# Tuning a nanobody against a Zunongwangia helix-turn-helix protein

The starting design was a 115-residue nanobody (VHH) with no well-defined resting place on its target, a Cro/C1-type HTH DNA-binding domain-containing protein from Zunongwangia. The target sequence may cover just one domain of that protein. Every structure and outcome here was computed, and none was measured.

Target: MEEKAIDHIKLRTSLALNKLLLQSKLYKDLDFDDTIKFAKSYSKISTNADLRKATVSDNFNAKSNVRFSTLISIVEGMGFTLVEFAEVYNSIKKTEIDQFAKGLQKKNK

Starting design: QVQLVESGGGLVQAGGSLRLSCAASGFNVYLYNIAWYRQAPGKEREWVAAIAPFNDYTKYADSVKGRFTISRDNAKNTVYLQMNSLKPEDTAVYYCYVLVEEEYWGQGTQVTVSA

This is the structural model for those sequences.
């Protein structure tokens, strides 16, 4: 796989994670069903997934190639399934990836 | 282009029922938290109900619990608000809402409940 194609995969993965996190932040907990616990911050995800916060942050900012086990841990740590992640991932258009990449450049100076 | 179009509002007597529809385009209602808000004259817009992405978990404001039901039809890309046992205090413009990359609101549909 070419390096440029890998960069697009990292960006698309990160964007999918950010879309899930945004929805988690909007969704109020259903307290009477403790089997579904949505994490709304990198800190909570890192606790739920038993990962360092920096590892979680790097995945949301497309800074590293992530192991599949780490990706699954983050997705489940947010309260979603791999299938749900994949549906979001597949919904992403190239224009969204480009726009997301521009936003990351602004945040990184 | 994200669009939300509400319909189904109208005039109804207290104790009656209405079903509101929010037809969505530009995004898949299955993938997003979708909410209903309402605004009565001279009051702030207030949250009414929400449905979670991917599943059928729902939440309601205390003032409507047991009377209103939010649901979604993924095939029609539409969200519904079934309103039963309507009261005059439910009179408001009802809006559907989604946050994709930014906030989107429908134009609203008027619900008027007469005594």
């Amino acid at each position: 796989m070419e390096e440029k194609a890998i960069d697009h995969i990292k960006l698309r993965t990160s964007l999918a994670l950010n879309k899930l996190l945004l929805q988690s932040k909007l969704y109020k907990d259903l307290d009477f069903d403790d089997t579904i616990k949505f994490a709304k911050s990198y800190s909570k995800i890192s606790t739920n997934a038993d990962l360092r916060k920096a590892t979680v942050s790097d995945n949301f900012n497309a800074k590293s190639n992530v192991r599949f086990s780490t990706l699954i841990s983050i997705v489940e740590g947010m309260g979603f399934t791999l299938v749900e992640f994949a549906e979001v991932y597949n919904s992403i258009k190239k224009t969204e990836i480009d726009q997301f990449a521009k936003g990351l450049q602004k945040k990184n100076k | 282009q994200v669009q939300l179009v509400e319909s189904g509002g109208g005039l109804v007597q207290a104790g009656g029922s209405l079903r509101l529809s929010c037809a969505a385009s530009g995004f898949n209602v299955y993938l997003y938290n979708i909410a209903w808000y309402r605004q009565a004259p001279g009051k702030e817009r207030e949250w009414v109900a929400a449905i979670a992405p991917f599943n059928d978990y729902t939440k309601y404001a205390d003032s409507v619990k047991g009377r209103f039901t939010i649901s979604r039809d993924n095939a029609k890309n539409t969200v519904y608000l079934q309103m039963n046992s309507l009261k005059p205090e439910d009179t408001a413009v009802y809006y559907c809402y989604v946050l994709v990359e930014e906030e989107y609101w429908g134009q609203g549909t008027q619900v008027t409940v007469s005594a």

Each step made one or more substitutions in the parent sequence, meaning the best design up to that point. All substitutions were in the nanobody, and numbering runs sequentially along each chain rather than following an antibody scheme.

## Step 1: L31R

With L31R, predicted binding suffered. The substitution replaced a hydrophobic CDR1 side chain with a long, positively charged one. Neither version settled reliably on the target, so contacts could not explain the drop, and L31 stayed.

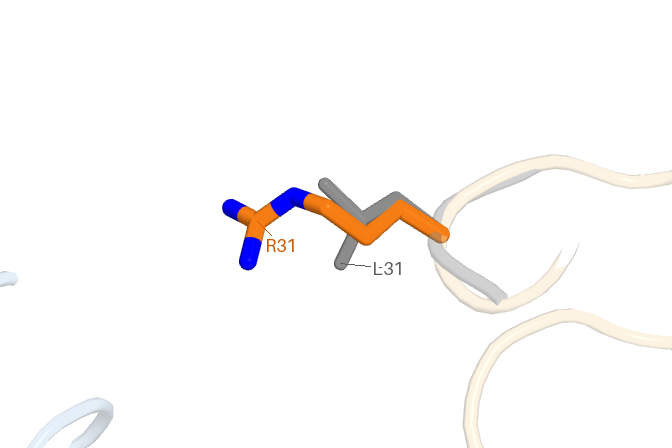
L31R with the old binder laid onto the new pose, the old side chain gray and the new one orange; target residues, blue in these close-ups, are too distant to be drawn. Each close-up shows one of several predicted models, with close polar atoms joined by dashes; only those that persist from model to model count as bonds in the text.

## Step 2: Y32T, A52W and F54K

The combination of Y32T, A52W and F54K ranked below the parent sequence in predicted binding. It removed an aromatic ring from CDR1, while CDR2 gained a bulky tryptophan and traded a phenylalanine for a charge. The binding mode stayed uncertain, and no single substitution could be blamed.

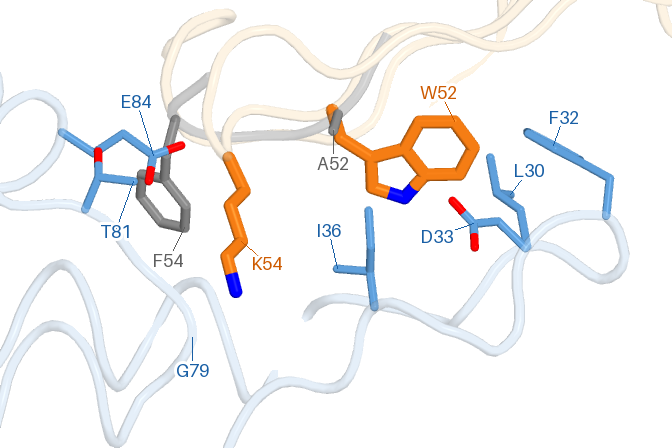
F54K and A52W, with the old binder laid onto the new pose, near target residues including L30, F32, I36 and E84.

## Step 3: Y32H, N33D and V100M

With Y32H, N33D and V100M in place, the target was predicted to be engaged less well than by the parent sequence. CDR1 received a smaller ring and a negative charge, and CDR3 a longer, more flexible hydrophobic side chain. No dependable interface emerged to show which mattered.

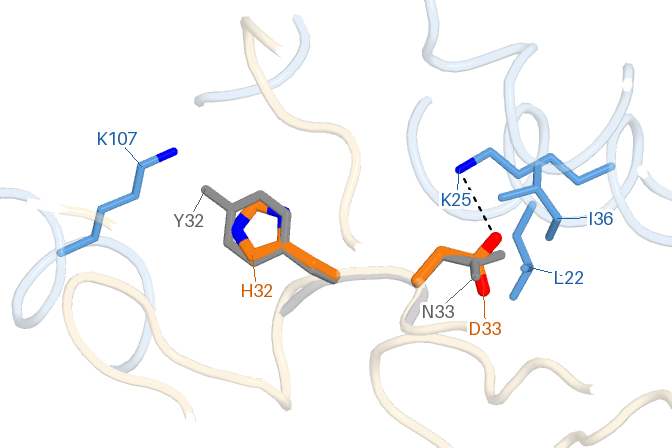
N33D and Y32H, with the old binder laid onto the new pose, near target L22, K25, I36 and K107.

## Step 4: F54P, N55A and V100W

The variant carrying F54P, N55A and V100W behaved as a poorer binder in the model. Proline constrained the CDR2 backbone, alanine removed the neighboring amide, and tryptophan added bulk to CDR3. The nanobody's position remained unresolved, leaving the cause open, and the substitutions were dropped.

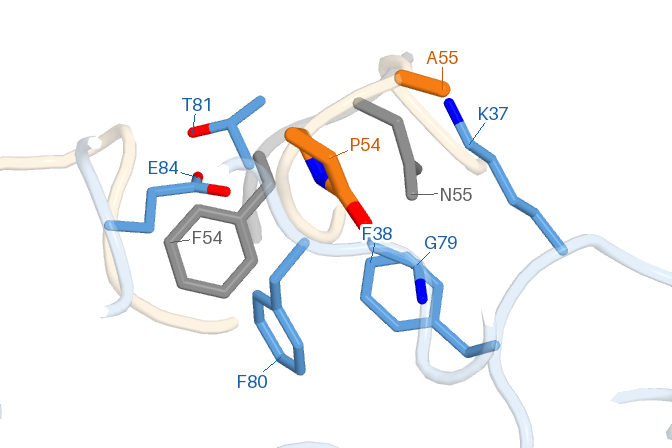
F54P and N55A, with the old binder laid onto the new pose, near target residues including F38, F80 and E84.

## Step 5: L31G

When L31G was modeled, the complex was destabilized. Glycine removes the side chain and loosens the backbone. Either effect could have hurt CDR1, but the placement was too uncertain to tell.

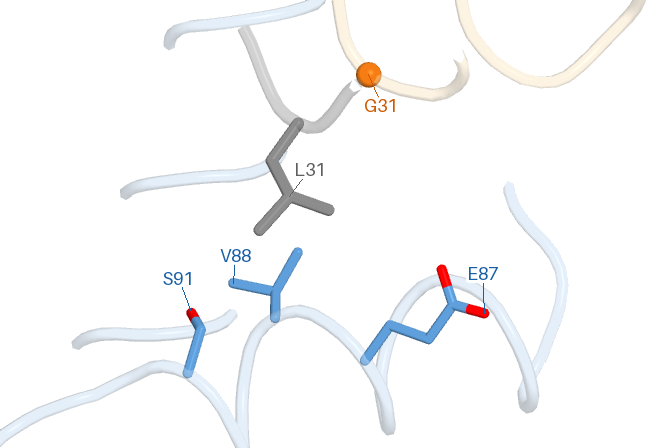
L31G beside target E87, V88 and S91.

## Step 6: L31K

The L31K variant underperformed the parent sequence in predicted binding, again without a trustworthy pose. Arginine, glycine and lysine had now each fallen short of leucine, suggesting that this CDR1 position benefited from a hydrophobic side chain.

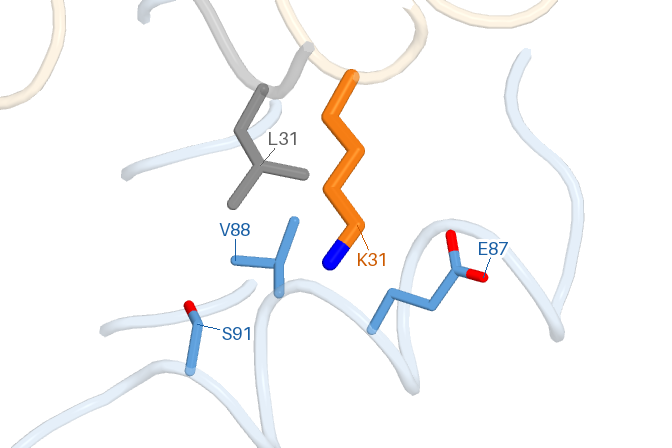
L31K beside target E87, V88 and S91.

## Step 7: Y57D

Y57D left predicted binding essentially unaffected. Swapping a large aromatic residue for a short acid is a substantial change to CDR2, but neither version had a settled interface to interpret. The parent sequence was kept.

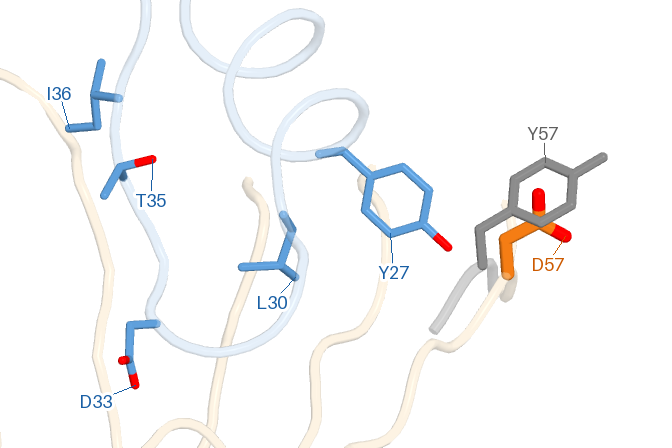
Y57D near target Y27, L30, D33, T35 and I36.

## Step 8: Y30N, L31R, Y57M and L99V

Modeling placed the combination of Y30N, L31R, Y57M and L99V below the parent sequence. It touched all three CDRs, removing two aromatic rings and shortening a CDR3 side chain, and produced no reliable pose. L31R had been unfavorable alone and may have contributed, though the other effects could not be separated.

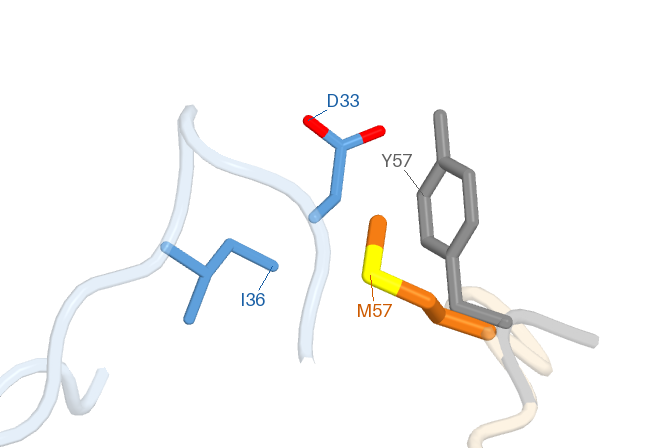
Y57M, with the old binder laid onto the new pose, near target D33 and I36.

## Step 9: Y32F, Y57M and Y97N

With Y32F, Y57M and Y97N in place, predicted engagement of the target was weaker. Each substitution removed a tyrosine, one per CDR, and only position 32 kept a ring. There were still no credible contacts to explain the result, so the starting design remained the parent sequence.

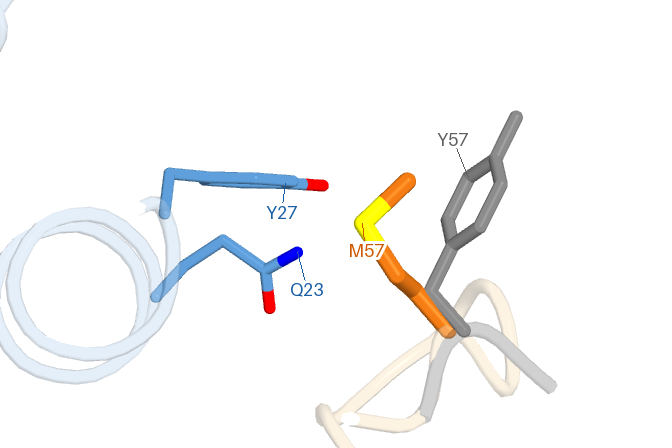
Y57M, with the old binder laid onto the new pose, near target Q23 and Y27.

## Step 10: P53Q

The P53Q variant behaved as an improved binder in the model and became the parent sequence. The nanobody now had a defined pose, with Q53 in CDR2 resting against target Q23, in a helix, and target F80, in a loop.

Proline restricts the backbone and has no amide hydrogen to donate. Glutamine lifts that restriction and offers a longer side chain with a polar tip. The gain may have come from a more adaptable loop, the new packing, or both.

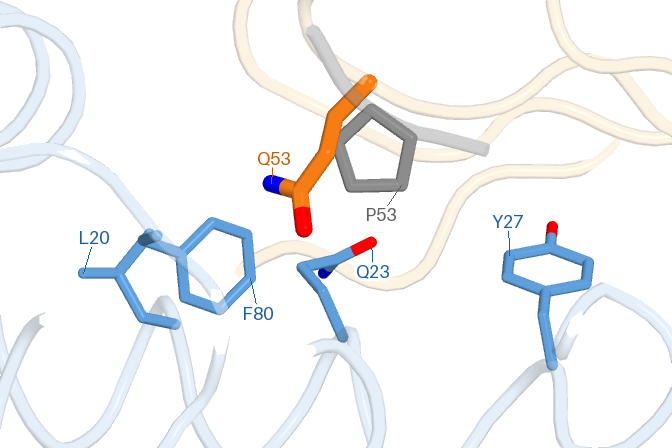
P53Q among target L20, Q23, Y27 and F80.

## Step 11: L31R, A52N and Y97P

When L31R, A52N and Y97P were modeled together, the complex was strongly destabilized. In the parent sequence, binder L31 lay against target E87 and V88, binder Y97 in CDR3 touched target L26, and binder A52 in CDR2 made no consistent contact. The variant lost the defined pose.

Arginine might seem a natural partner for target E87, but leucine's contact with the hydrophobic V88 offered a plausible reason why arginine, lysine and glycine had all fared worse. Proline at 97 could also have distorted the base of CDR3. The blame could not be divided, and none of the substitutions was kept.

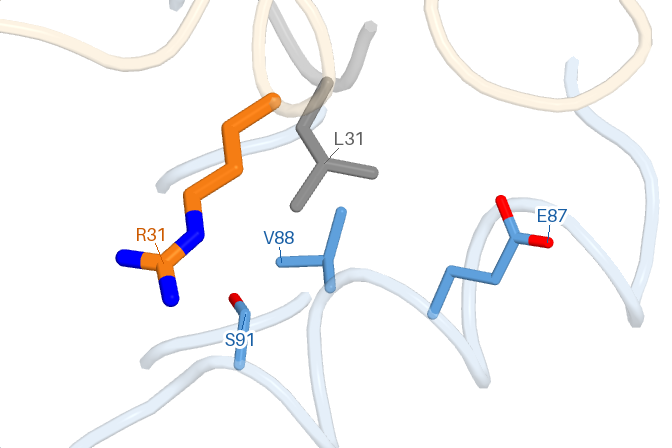
L31R beside target E87, V88 and S91.

## Step 12: N33T

The N33T variant outperformed the parent sequence in predicted binding and was carried forward. Binder N33, in CDR1, had hydrogen-bonded to both the side chain and backbone of target Q23 and packed against target Y27. Threonine gave up the bond to the Q23 backbone but kept the other contacts and added packing against target L26.

Threonine pairs a hydroxyl with a methyl group, which plausibly suited a spot where a polar residue adjoins hydrophobic ones. Elsewhere, binder Q53 gained hydrogen bonds to target Y27. There were apparent costs too: binder A50 lost touch with target L30, binder F54 with target V88, and binder E101 came near the like-charged target E96.

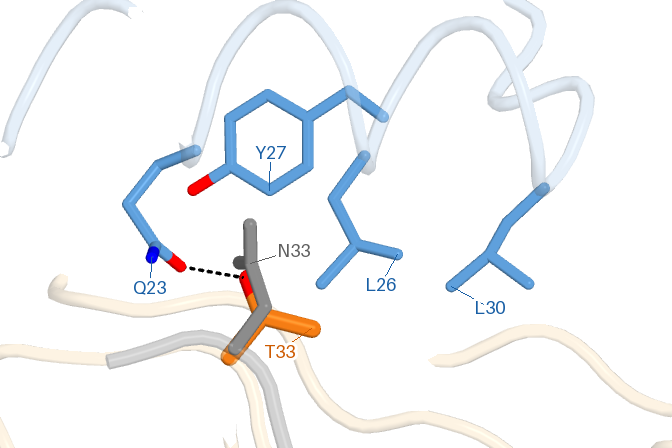
N33T among target Q23, L26, Y27 and L30.

## Step 13: Y30R, N55G and L99Y

With Y30R, N55G and L99Y, predicted binding improved, and all three entered the parent sequence. In CDR1, binder Y30 had only grazed target E87, whereas R30 formed a salt bridge with it. Position 55 in CDR2 had no lasting contact before or after. In CDR3, Y99 did what leucine had done, packing against target L22 and L26 and hydrogen-bonding through its backbone to target Q23.

The pose also shifted. Binder T33 and Q53 gained hydrogen bonds to the target backbone at Q23 and L20, respectively, although T33 lost its packing on L26. Binder A50 met target Y27, while A50 and A52 left target F32. The salt bridge was an appealing explanation for the gain, but no variant isolated it.

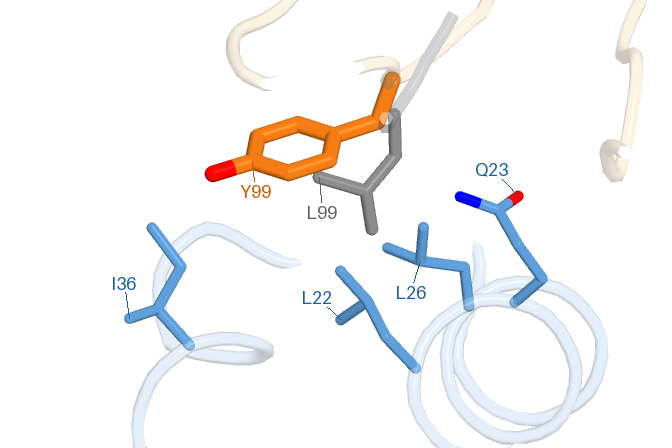
L99Y among target L22, Q23, L26 and I36.

## Step 14: R30H, A50Y and E103Y

The combination of R30H, A50Y and E103Y ranked far below the parent sequence in predicted binding. The pose became unreliable, and the variant was discarded.

Histidine is shorter than arginine and mostly uncharged at neutral pH, making it a poor replacement in the salt bridge to target E87. Binder A50 had sat against target Y27 and L30, where a tyrosine might not fit. Binder E103, in CDR3, had no stable contact to lose. Lost charge pairing and crowding were both plausible causes.

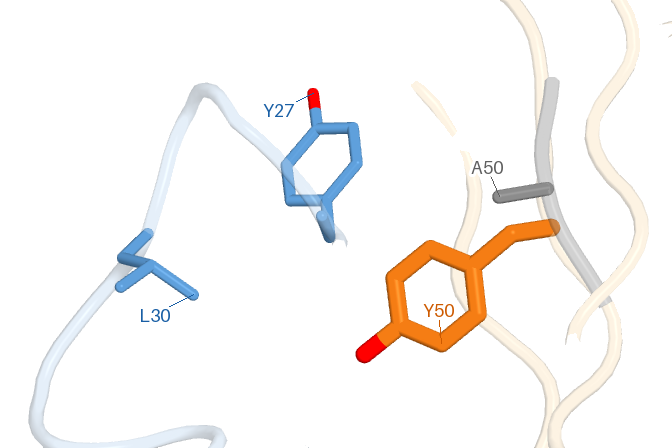
A50Y beside target Y27 and L30.

## Step 15: N28T, Y57D, T58S and E101D

With N28T, Y57D, T58S and E101D in place, the target was predicted to be engaged better, and all four were kept. Binder Y57 had packed against target Y27, and D57 retained that contact while adding a hydrogen bond, as a carboxylate can with a tyrosine hydroxyl. Binder S58 preserved threonine's backbone hydrogen bond to the same residue.

In CDR3, the shorter D101 no longer sat close to target E96, which may have eased repulsion. Position 28 in CDR1 made no regular contact either way, and binder Q53 lost a hydrogen bond to target S24. Y57D alone had been neutral in the starting design, so the gain might have depended on the established pose or on the accompanying substitutions.

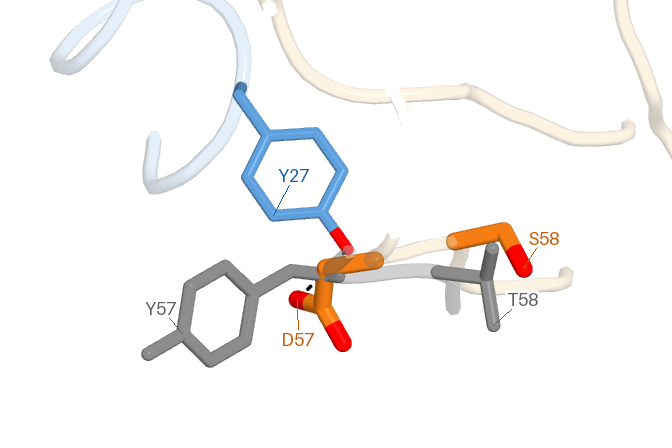
Y57D and T58S beside target Y27.

## Step 16: Y99F

The Y99F variant behaved in the model as a binder roughly equivalent to the parent sequence. Like tyrosine, phenylalanine packed against target L22 and L26 and kept the backbone hydrogen bond to target Q23. The hydroxyl therefore appeared dispensable, but with no clear gain, Y99 stayed.

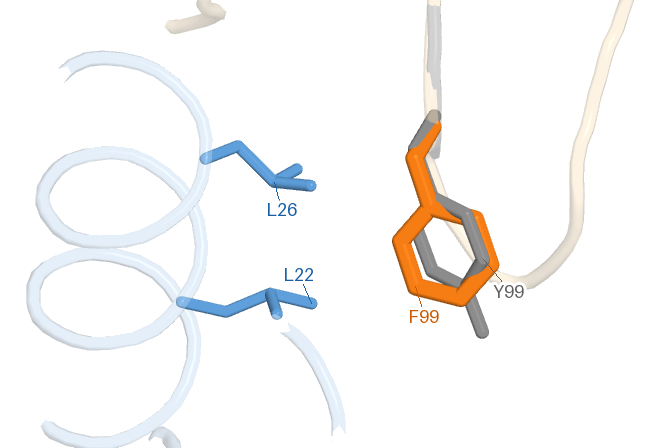
Y99F beside target L22 and L26.

## Step 17: F54L

When F54L was modeled, the complex was strongly destabilized. Binder F54, in CDR2, had packed against target L20, F80 and E84. Leucine touched target G79 and F80 instead, and the pose shifted.

Binder R30 lost its salt bridge to target E87 and hydrogen-bonded to the G79 backbone, while binder T28 took up hydrogen bonds with E87. Bonds from binder Y32 to target K19 and from binder K59 to the target K28 backbone also disappeared. The broad aromatic ring probably helped hold the whole arrangement in place, a role that leucine could not fill. F54 was retained.

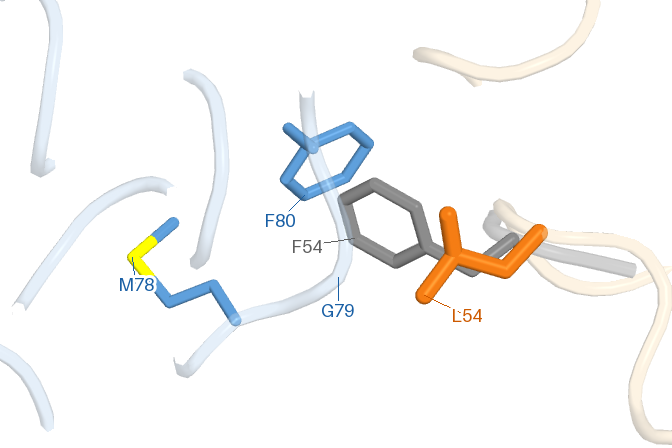
F54L, with the old binder laid onto the new pose, near target M78, G79 and F80.

## The best design

The step 15 design was the best overall, with far better predicted binding than the start and a confidently modeled interface. It carried N28T, Y30R, N33T, P53Q, N55G, Y57D, T58S, L99Y and E101D.

Final design: QVQLVESGGGLVQAGGSLRLSCAASGFTVRLYTIAWYRQAPGKEREWVAAIAQFGDDSKYADSVKGRFTISRDNAKNTVYLQMNSLKPEDTAVYYCYVYVDEEYWGQGTQVTVSA

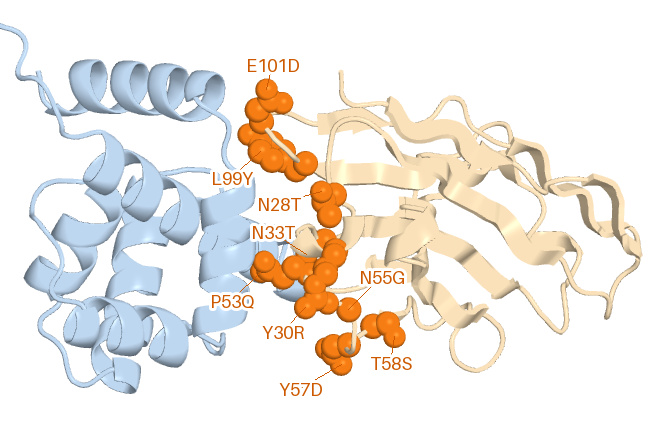
The whole final complex, with the target pale blue, the binder pale orange, and side chains that differ from the start shown as orange spheres.

## What this target wants from a binder

The predictions favor a binder centered on the target's helical stretch from K19 to K28, especially Q23 and Y27. Target Q23 was held by hydrogen bonds from binder T33 and the backbone of binder 99, with Y32 and Q53 packed alongside. Small polar threonine suited position 33, and glutamine was preferred to proline at 53, where it bonded to the target L20 backbone. Binder Y32 also bonded to target K19. Target Y27 was surrounded by small alanines at binder 50 and 52 and by hydrogen bonds from binder D57, S58 and K59.

The models also favor an aromatic ring at binder 54 against target L20, F80 and E84, and leucine at 31 against target E87 and V88. Binder 99 suited a hydrophobic side chain against target L22 and L26, with tyrosine and phenylalanine about equal. Arginine at binder 30 supplied the charge partner for target E87, although its benefit was seen only in combination.

The clearest changes to avoid, according to the predictions, are a positive charge or glycine at binder 31 and leucine in place of F54. Histidine at 30, bulk at 50 and proline at 97 also deserve caution, though each was tested only alongside other substitutions.